# Shaping a minibinder against a Xanthomonas lytic transglycosylase domain-containing protein

Here is our target, a lytic transglycosylase domain-containing protein from Xanthomonas: MNQDFFPMQFVRGDLVKLAWYAIGVTMMVVSHSAQCVERGRLPTAEREACIASAAAMYAVPAQLIKAYIRTEGGTTGQVSRPNANGSVDMGYMQINTVHLPKLARLGITRERVINDECLNIHIGTYLIHYEVYRPDKRAEPLWVNLASYNSRTPCARFDQAGKPCPNREYQQKLWSNLQKVTQGN

And here is our starting minibinder, 65 residues long: MARKKPTEAEIDIQVDLLVARKKHFGYGGVDKDAIRELAEQFGLSDDEEIVEEIARKVREKLAAA

Co-folded model of the target and the binder:
């Protein structure tokens, strides 16, 4: 494997795409200043278009994005109860607050992550791209890697401690939801 | 034949997952062992004709990019 660092492909290019999408959404909100309250749940057709757009932007299958949405069970406009480390998960795809410093540098506020469903879908899809398809995980089975969206901690650490592995449960739930999305239309 | 035959939608998601894997990791052509592993995870048949159809569709999508 070529270990030459090429940051343009992994970090800058993907963040630039998210930044340009977020800028476009911001310009639309500014143009329709009374429309800053149009955050909230999208109609089904609009949501599907957002999913398709994010899928194309990050090369993540649309049906997989839908499976993550079902698995996360998030609600636009709401945050989760705190995780063990004090962080919370925000909005439709349950974006963790650990990402807020990076998102702030792109002009994306906490409020927008929570309330802008289409932006939330794009951020979540970027994170799938970044966490699941990491080059250092290419040797592992895809279905194991899919749970990296939930946590980077390998199940071996929980198994050694005699504790249930959260990612094993997440993987099983995600895979079940992918089958449902594929079967249910 | 112990497992269910995939619908067209189930074939399409398997193809899309494999295409995404190739695009992100940059590996060469389609690995038939990876196709069979994925079919097993879905509980779907991996008969040779199905595996060949998936492999062909993956190659077609990668070539169209």
């Amino acid at each position: 494997m070529n270990q030459d660092f090429f940051p343009m492909q992994f970090v800058r290019g993907d963040l630039v795409k998210l930044a340009w999408y977020a800028i476009g959404v911001t310009m639309m909100v500014v143009s329709h200043s009374a429309q800053c309250v149009e955050r909230g749940r999208l109609p089904t057709a609009e949501r599907e278009a957002c999913i398709a757009s994010a899928a194309a932007m990050y090369a993540v299958p649309a049906q997989l994005i839908k499976a993550y949405i079902r698995t996360e069970g998030g609600t636009t406009g709401q945050v989760s109860r705190p995780n063990a480390n004090g962080s919370v998960d925000m909005g439709y795809m349950q974006i963790n607050t650990v990402h807020l410093p990076k998102l702030a540098r792109l002009g994306i506020t906490r409020e927008r992550v929570i309330n802008d469903e289409c932006l939330n879908i794009h951020i979540g899809t970027y994170l799938i791209h970044y966490e699941v398809y990491r080059p250092d995980k290419r040797a592992e089975p895809l279905w194991v890697n899919l749970a990296s969206y939930n946590s980077r901690t390998p199940c071996a650490r929980f198994d050694q401690a005699g504790k249930p592995c959260p990612n094993r449960e997440y993987q099983q739930k995600l895979w079940s939801n992918l089958q449902k999305v594929t079967q249910g239309n | 034949m112990a497992r269910k035959k995939p619908t067209e939608a189930e074939i399409d998601i398997q193809v899309d997952l494999l295409v995404a894997r190739k695009k992100h990791f940059g590996y060469g052509g389609v690995d038939k062992d990876a196709i069979r592993e994925l079919a097993e995870q879905f509980g779907l048949s991996d008969d040779e004709e199905i595996v060949e159809e998936i492999a062909r569709k993956v190659r077609e999508k990668l070539a169209a990019a």

The site is mostly helical. The binder's first helix runs from target T182 and L178, past L142 and P61, toward H129, Y133 and the loop carrying R138. Its second helix meets target W143 and W175.

Every structure and binding effect we discuss is computed rather than measured. Each round makes substitutions in the parent sequence, our best design so far.

## Round 1: E10L+D16V+H24M+F25W

Binder E10 touches target T182, D16 touches P61, H24 hydrogen-bonds to H129 and the Y58 and A59 backbone, and F25 lies against Y133, R134, P135 and R138. Against the target, this variant is predicted to perform far worse than the parent sequence. No reliable pose emerges. Methionine cannot reproduce histidine's hydrogen bonds, but any of these substitutions could be responsible.

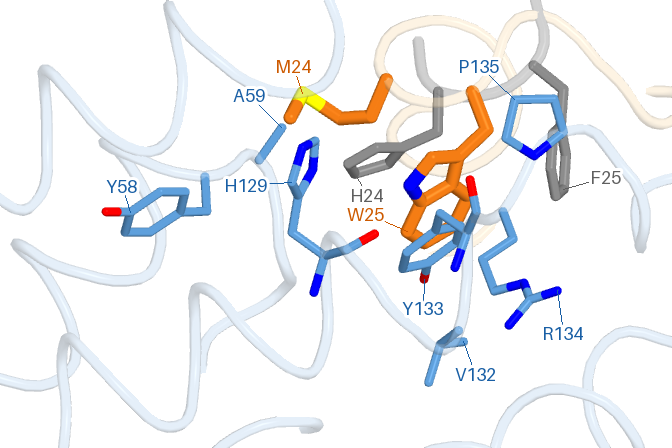
F25W and H24M overlaid on the parent pose, with old side chains gray, new ones orange, and target residues, including H129 and Y133, blue. Only one of the repeated predictions is pictured each time, with dashes for its possible hydrogen bonds; the text counts only contacts that most of the models share.

## Round 2: F25R+Q41H

Binder F25 rests on the target's R138 loop, and Q41 against W143 and W175. This binder is a weaker predicted hit than the parent sequence. Its placement is uncertain, though arginine may be unwelcome beside the target's own R134 and R138.

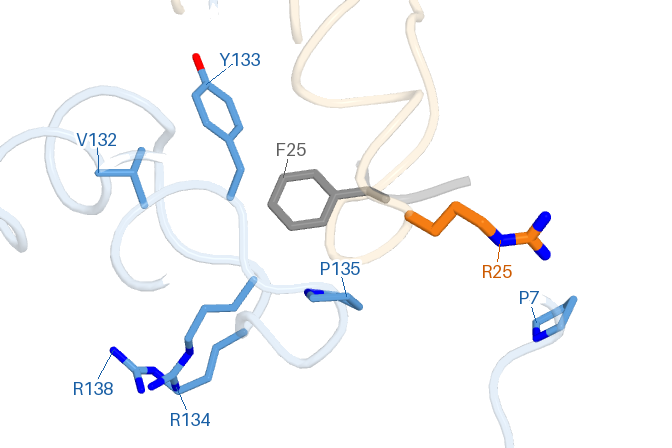
F25R beside target Y133, R134, P135 and R138.

## Round 3: L17G+R21K

In the first helix, L17 contacts target L142, while R21 grazes Y133 and R138. Following these substitutions, the binder is expected to bind far more weakly. We have no trustworthy pose, but glycine removes a hydrophobic side chain and may loosen the helix.

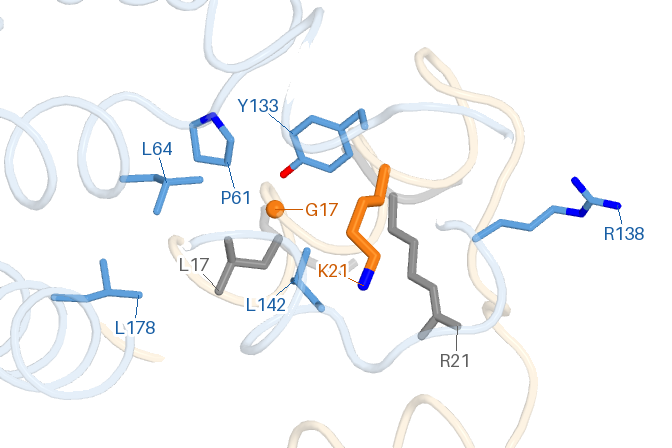
L17G and R21K overlaid on the parent pose, near target Y133, R138 and L142.

## Round 4: L17V+A20I

Binder L17 meets target L142, and A20, a turn along, meets P61. The variant performs far worse than the parent sequence in the prediction. Its position is unresolved. Valine may lack leucine's reach, or isoleucine may crowd a space that suits alanine.

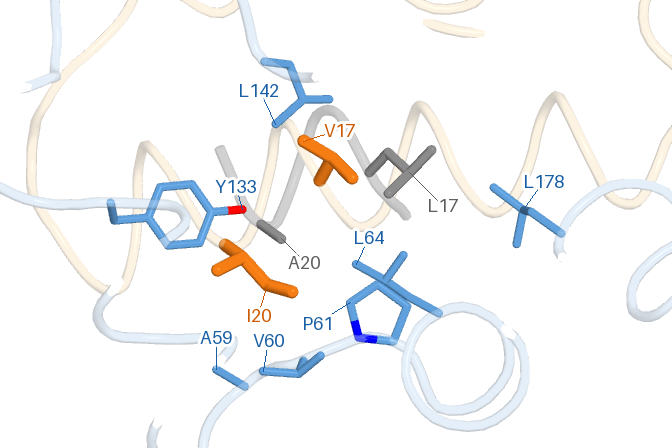
L17V and A20I near target P61, L64 and L142.

## Round 5: H24V+E37M

Binder H24 hydrogen-bonds to target H129 and nearby backbone, while E37, in the second helix, touches W143. We get a weaker computed hit than the parent sequence, with no dependable pose. Valine's side chain cannot hydrogen-bond, which plausibly contributes.

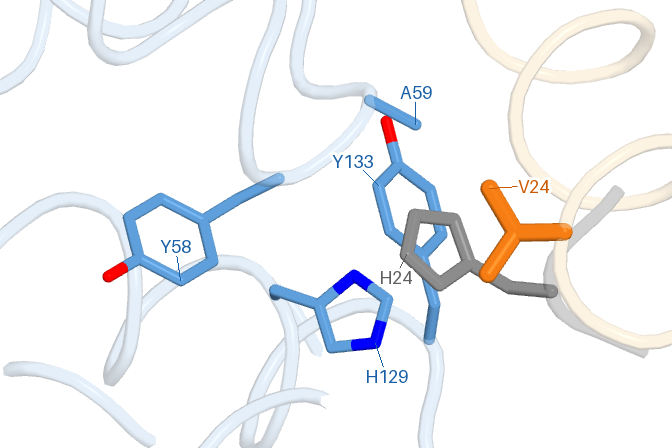
H24V near target Y58, A59, H129 and Y133.

## Round 6: Y27E+Q41H

Binder loop residue Y27 hydrogen-bonds to target R138, and Q41 contacts W143 and W175. Following these substitutions, predicted binding is stronger, and we carry both forward.

E27 forms a salt bridge with target R138, and H41 hydrogen-bonds to W143 and Q171. Either could help. Since Q41H also appears in round 2, F25R looks the likelier problem there.

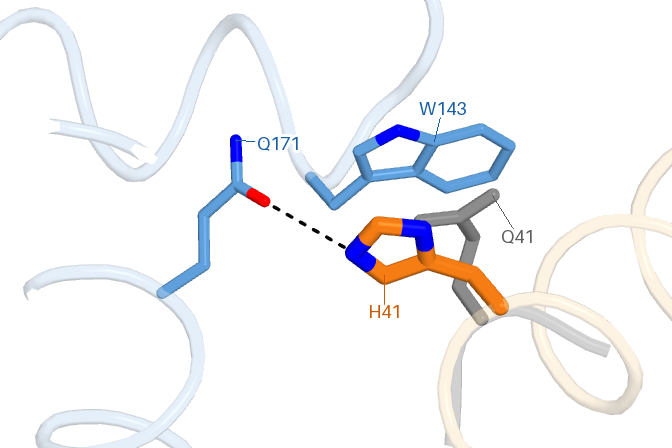
Q41H beside target W143 and Q171, with the old binder overlaid on the new pose.

## Round 7: A9N+H24Q

Binder A9 touches target T182, while H24 links H129 to the Y58 and A59 backbone. Against the target, this variant is modelled to perform far worse than the parent sequence.

N9 gains a hydrogen bond to target T182. Q24 keeps the H129 bond but loses those to the backbone, suggesting that histidine's geometry matters beyond its polarity.

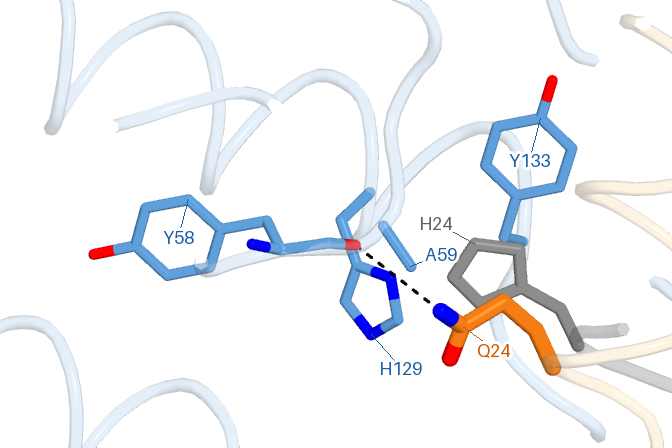
H24Q among target Y58, A59, H129 and Y133.

## Round 8: L17A+E27S

Binder L17 now nestles among target L64, L142 and L146, and E27 pairs with R138. This binder is a far weaker predicted hit than the parent sequence. No convincing pose results, perhaps because we sacrifice both hydrophobic bulk and a charge pair.

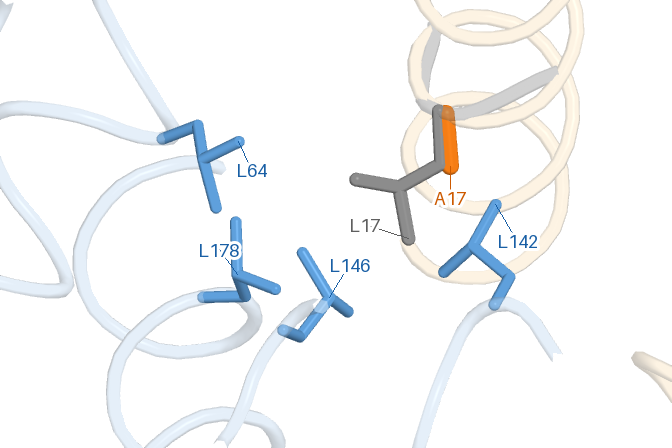
L17A overlaid on the parent pose, among target L64, L142, L146 and L178.

## Round 9: F25Y+L44F

Binder F25 lies along the target's R138 loop, and loop residue L44 touches target W175. Following these substitutions, computed binding is far weaker.

Y25 adds hydrogen bonds to the target's V132 and R134 backbone, and F44 still touches W175, but L17 loses target L142. The larger side chains may disturb the fit, though the contacts offer no clear explanation.

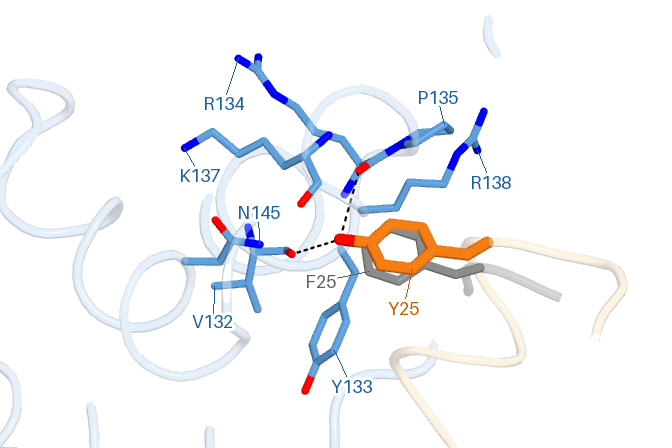
F25Y beside target V132, Y133, R134 and R138.

## Round 10: A9T+F42Y

Binder A9 contacts target T182, while F42, in the second helix, meets W143 and W175. This variant is predicted to outperform the parent sequence, and replaces it.

T9 touches target Q183 as well as T182. Y42 retains both tryptophans and hydrogen-bonds to the Q171 backbone. Each may help by extending an existing contact.

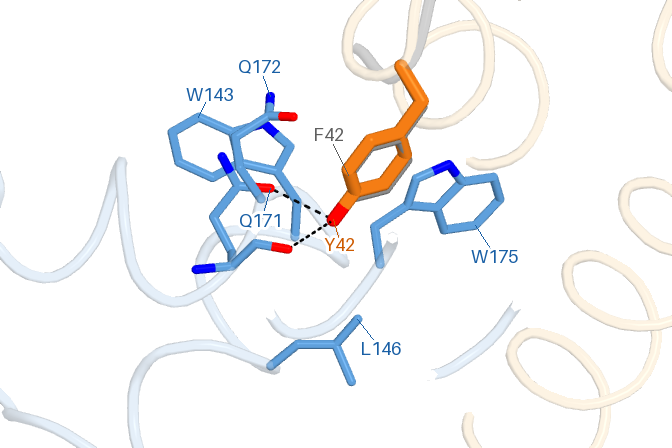
F42Y among target W143, Q171 and W175.

## Round 11: K5Q+E10Q+R21Q

Binder K5 has no steady partner, E10 touches target W175 and Q179, and R21 touches L142 while hydrogen-bonding to the R138 and E140 backbone. We get a stronger predicted hit than the parent sequence, so all three stay.

Q10 hydrogen-bonds to target Q179. Q21 keeps L142 but loses the backbone bonds. Removing positive charge near target R138 might compensate.

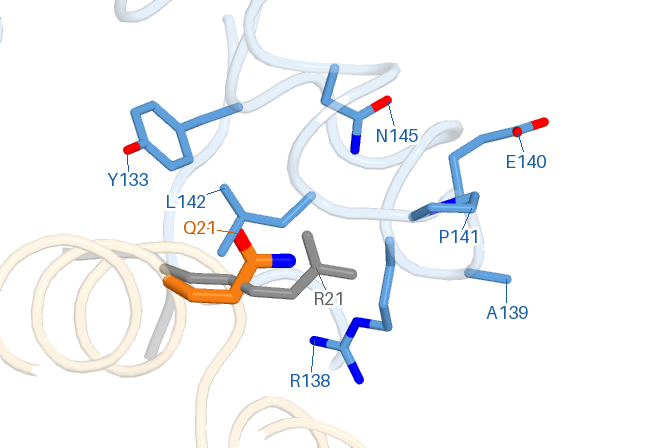
R21Q near target R138, E140 and L142.

## Round 12: F25R+I35V

Binder F25 contacts target Y133, R134 and R138; I35, in the second helix, makes no lasting target contact. Following these substitutions, the binder is expected to bind far more weakly.

R25 hydrogen-bonds to the target's V132 and Y133 backbone, but the aromatic packing disappears, and L17 loses L142 and L178. The disturbance seems to spread along the helix.

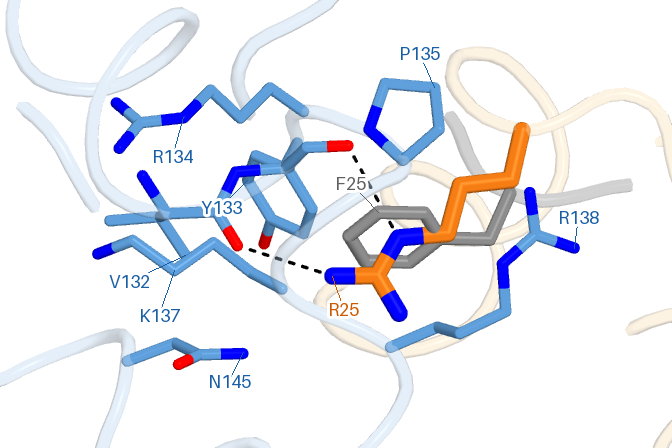
F25R beside target V132, Y133 and R138.

## Round 13: F25R+A65E

We again replace F25 against the target's R138 loop, now alongside terminal A65, which has no stable partner. The variant's predicted performance is worse than the parent sequence's.

R25 only brushes the loop, and L17 again loses target L142 and L178. Three setbacks with different companions suggest that arginine suits this positively charged patch poorly.

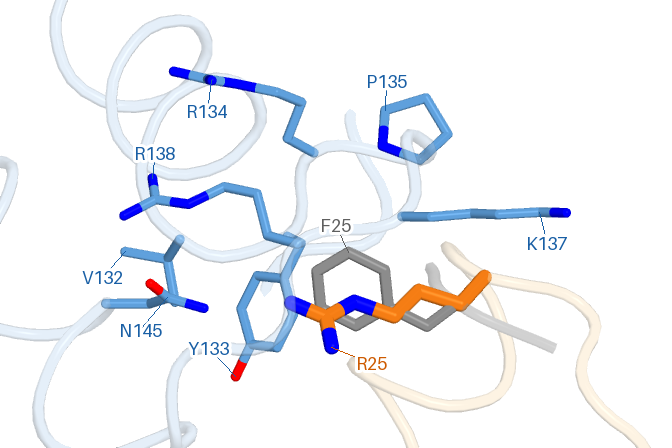
F25R near target V132, R134, R138 and N145.

## Round 14: Q14L+V19A+G28T+D31E

In the first helix, Q14 skims target W175. V19 and loop residues G28 and D31 make no consistent target contact. This binder is a stronger computed hit and becomes the parent sequence.

Only L14 among the new residues engages the target, settling against W175. Leucine plausibly suits that broad ring, but the other substitutions could contribute indirectly.

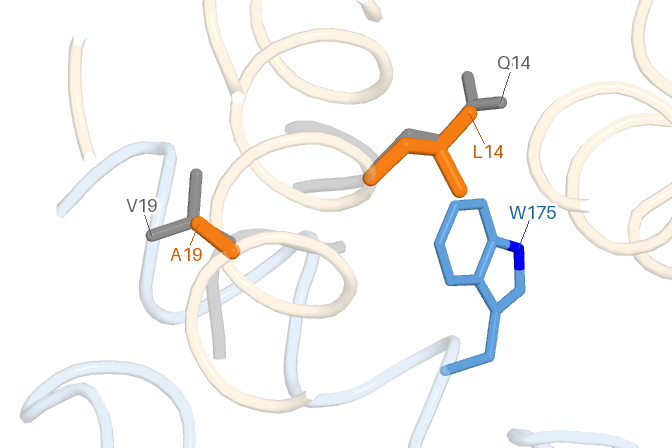
Q14L and V19A with target W175.

## Round 15: L14H+K23E+Y42R+L44S

Binder L14, Y42 and L44 all lean on target W175, while K23 has no regular partner. Following these substitutions, predicted binding is far weaker. The pose is unreliable, but polar replacements probably dismantle the hydrophobic cover around that tryptophan.

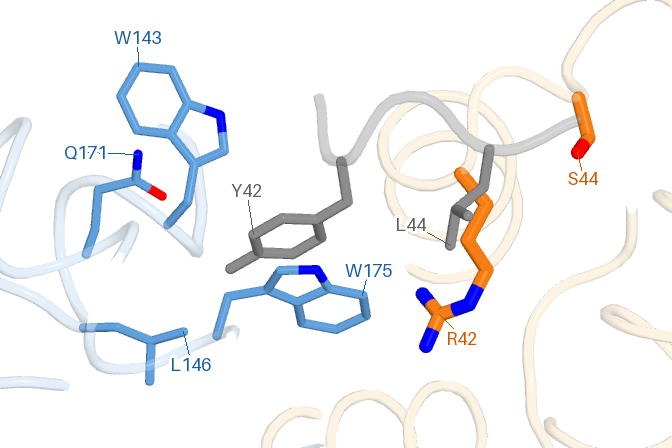
Y42R and L44S overlaid on the parent pose, near target W143 and W175.

## Round 16: K22A+A34E

Neither K22, in the binder's first helix, nor A34, in its second, steadily touches the target. The variant is predicted to perform better than the parent sequence, and we keep it.

E34 joins E27 in forming a salt bridge with target R138, which Q21 now touches too. Charge complementarity is a likely reason, and removing lysine may also help.

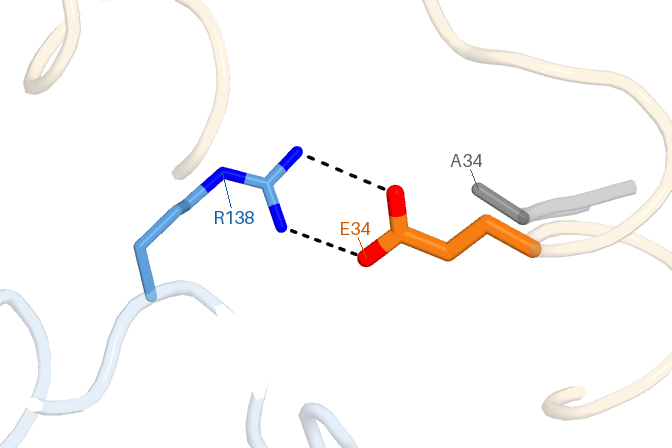
A34E with target R138.

## The resulting design

Our best design carries A9T+K5Q+E10Q+Q14L+V19A+R21Q+K22A+Y27E+G28T+D31E+A34E+Q41H+F42Y. It is predicted to be far better than the start, with a confidently modelled interface.

Here is its sequence: MARKQPTETQIDILVDLLAAQAKHFGETGVEKDEIRELAEHYGLSDDEEIVEEIARKVREKLAAA

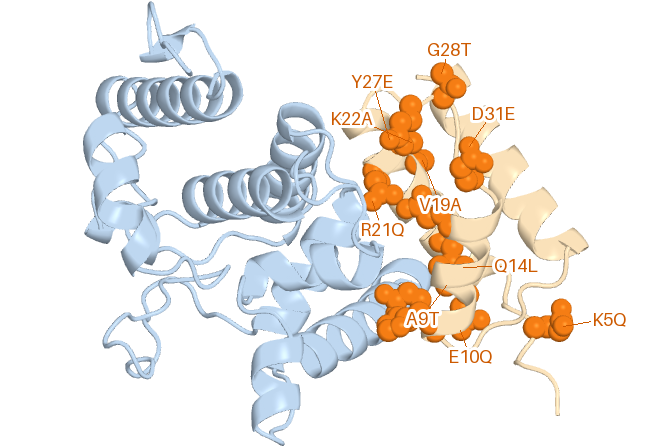
The final complex, with the target pale blue, the binder pale orange and side chains that differ from the start as orange spheres.

## What this target wants

Substitutions always arrive together here, so individual preferences remain inferences. The predictions favor a hydrophobic center: binder I13, L14, Y42 and L44 around target W175, and L17 reaching L64, L146 and L178. They favor histidine at binder position 24, bridging target H129 and backbone, and phenylalanine at 25 against the Y133 loop.

Around the edges, they favor acidic side chains at binder positions 27 and 34 facing target R138, and hydrogen-bonding Q10 and H41 facing target Q179 and Q171.

They argue against shrinking binder L17, replacing H24, putting arginine or a larger aromatic at 25, or turning the hydrophobic cover of target W175 polar.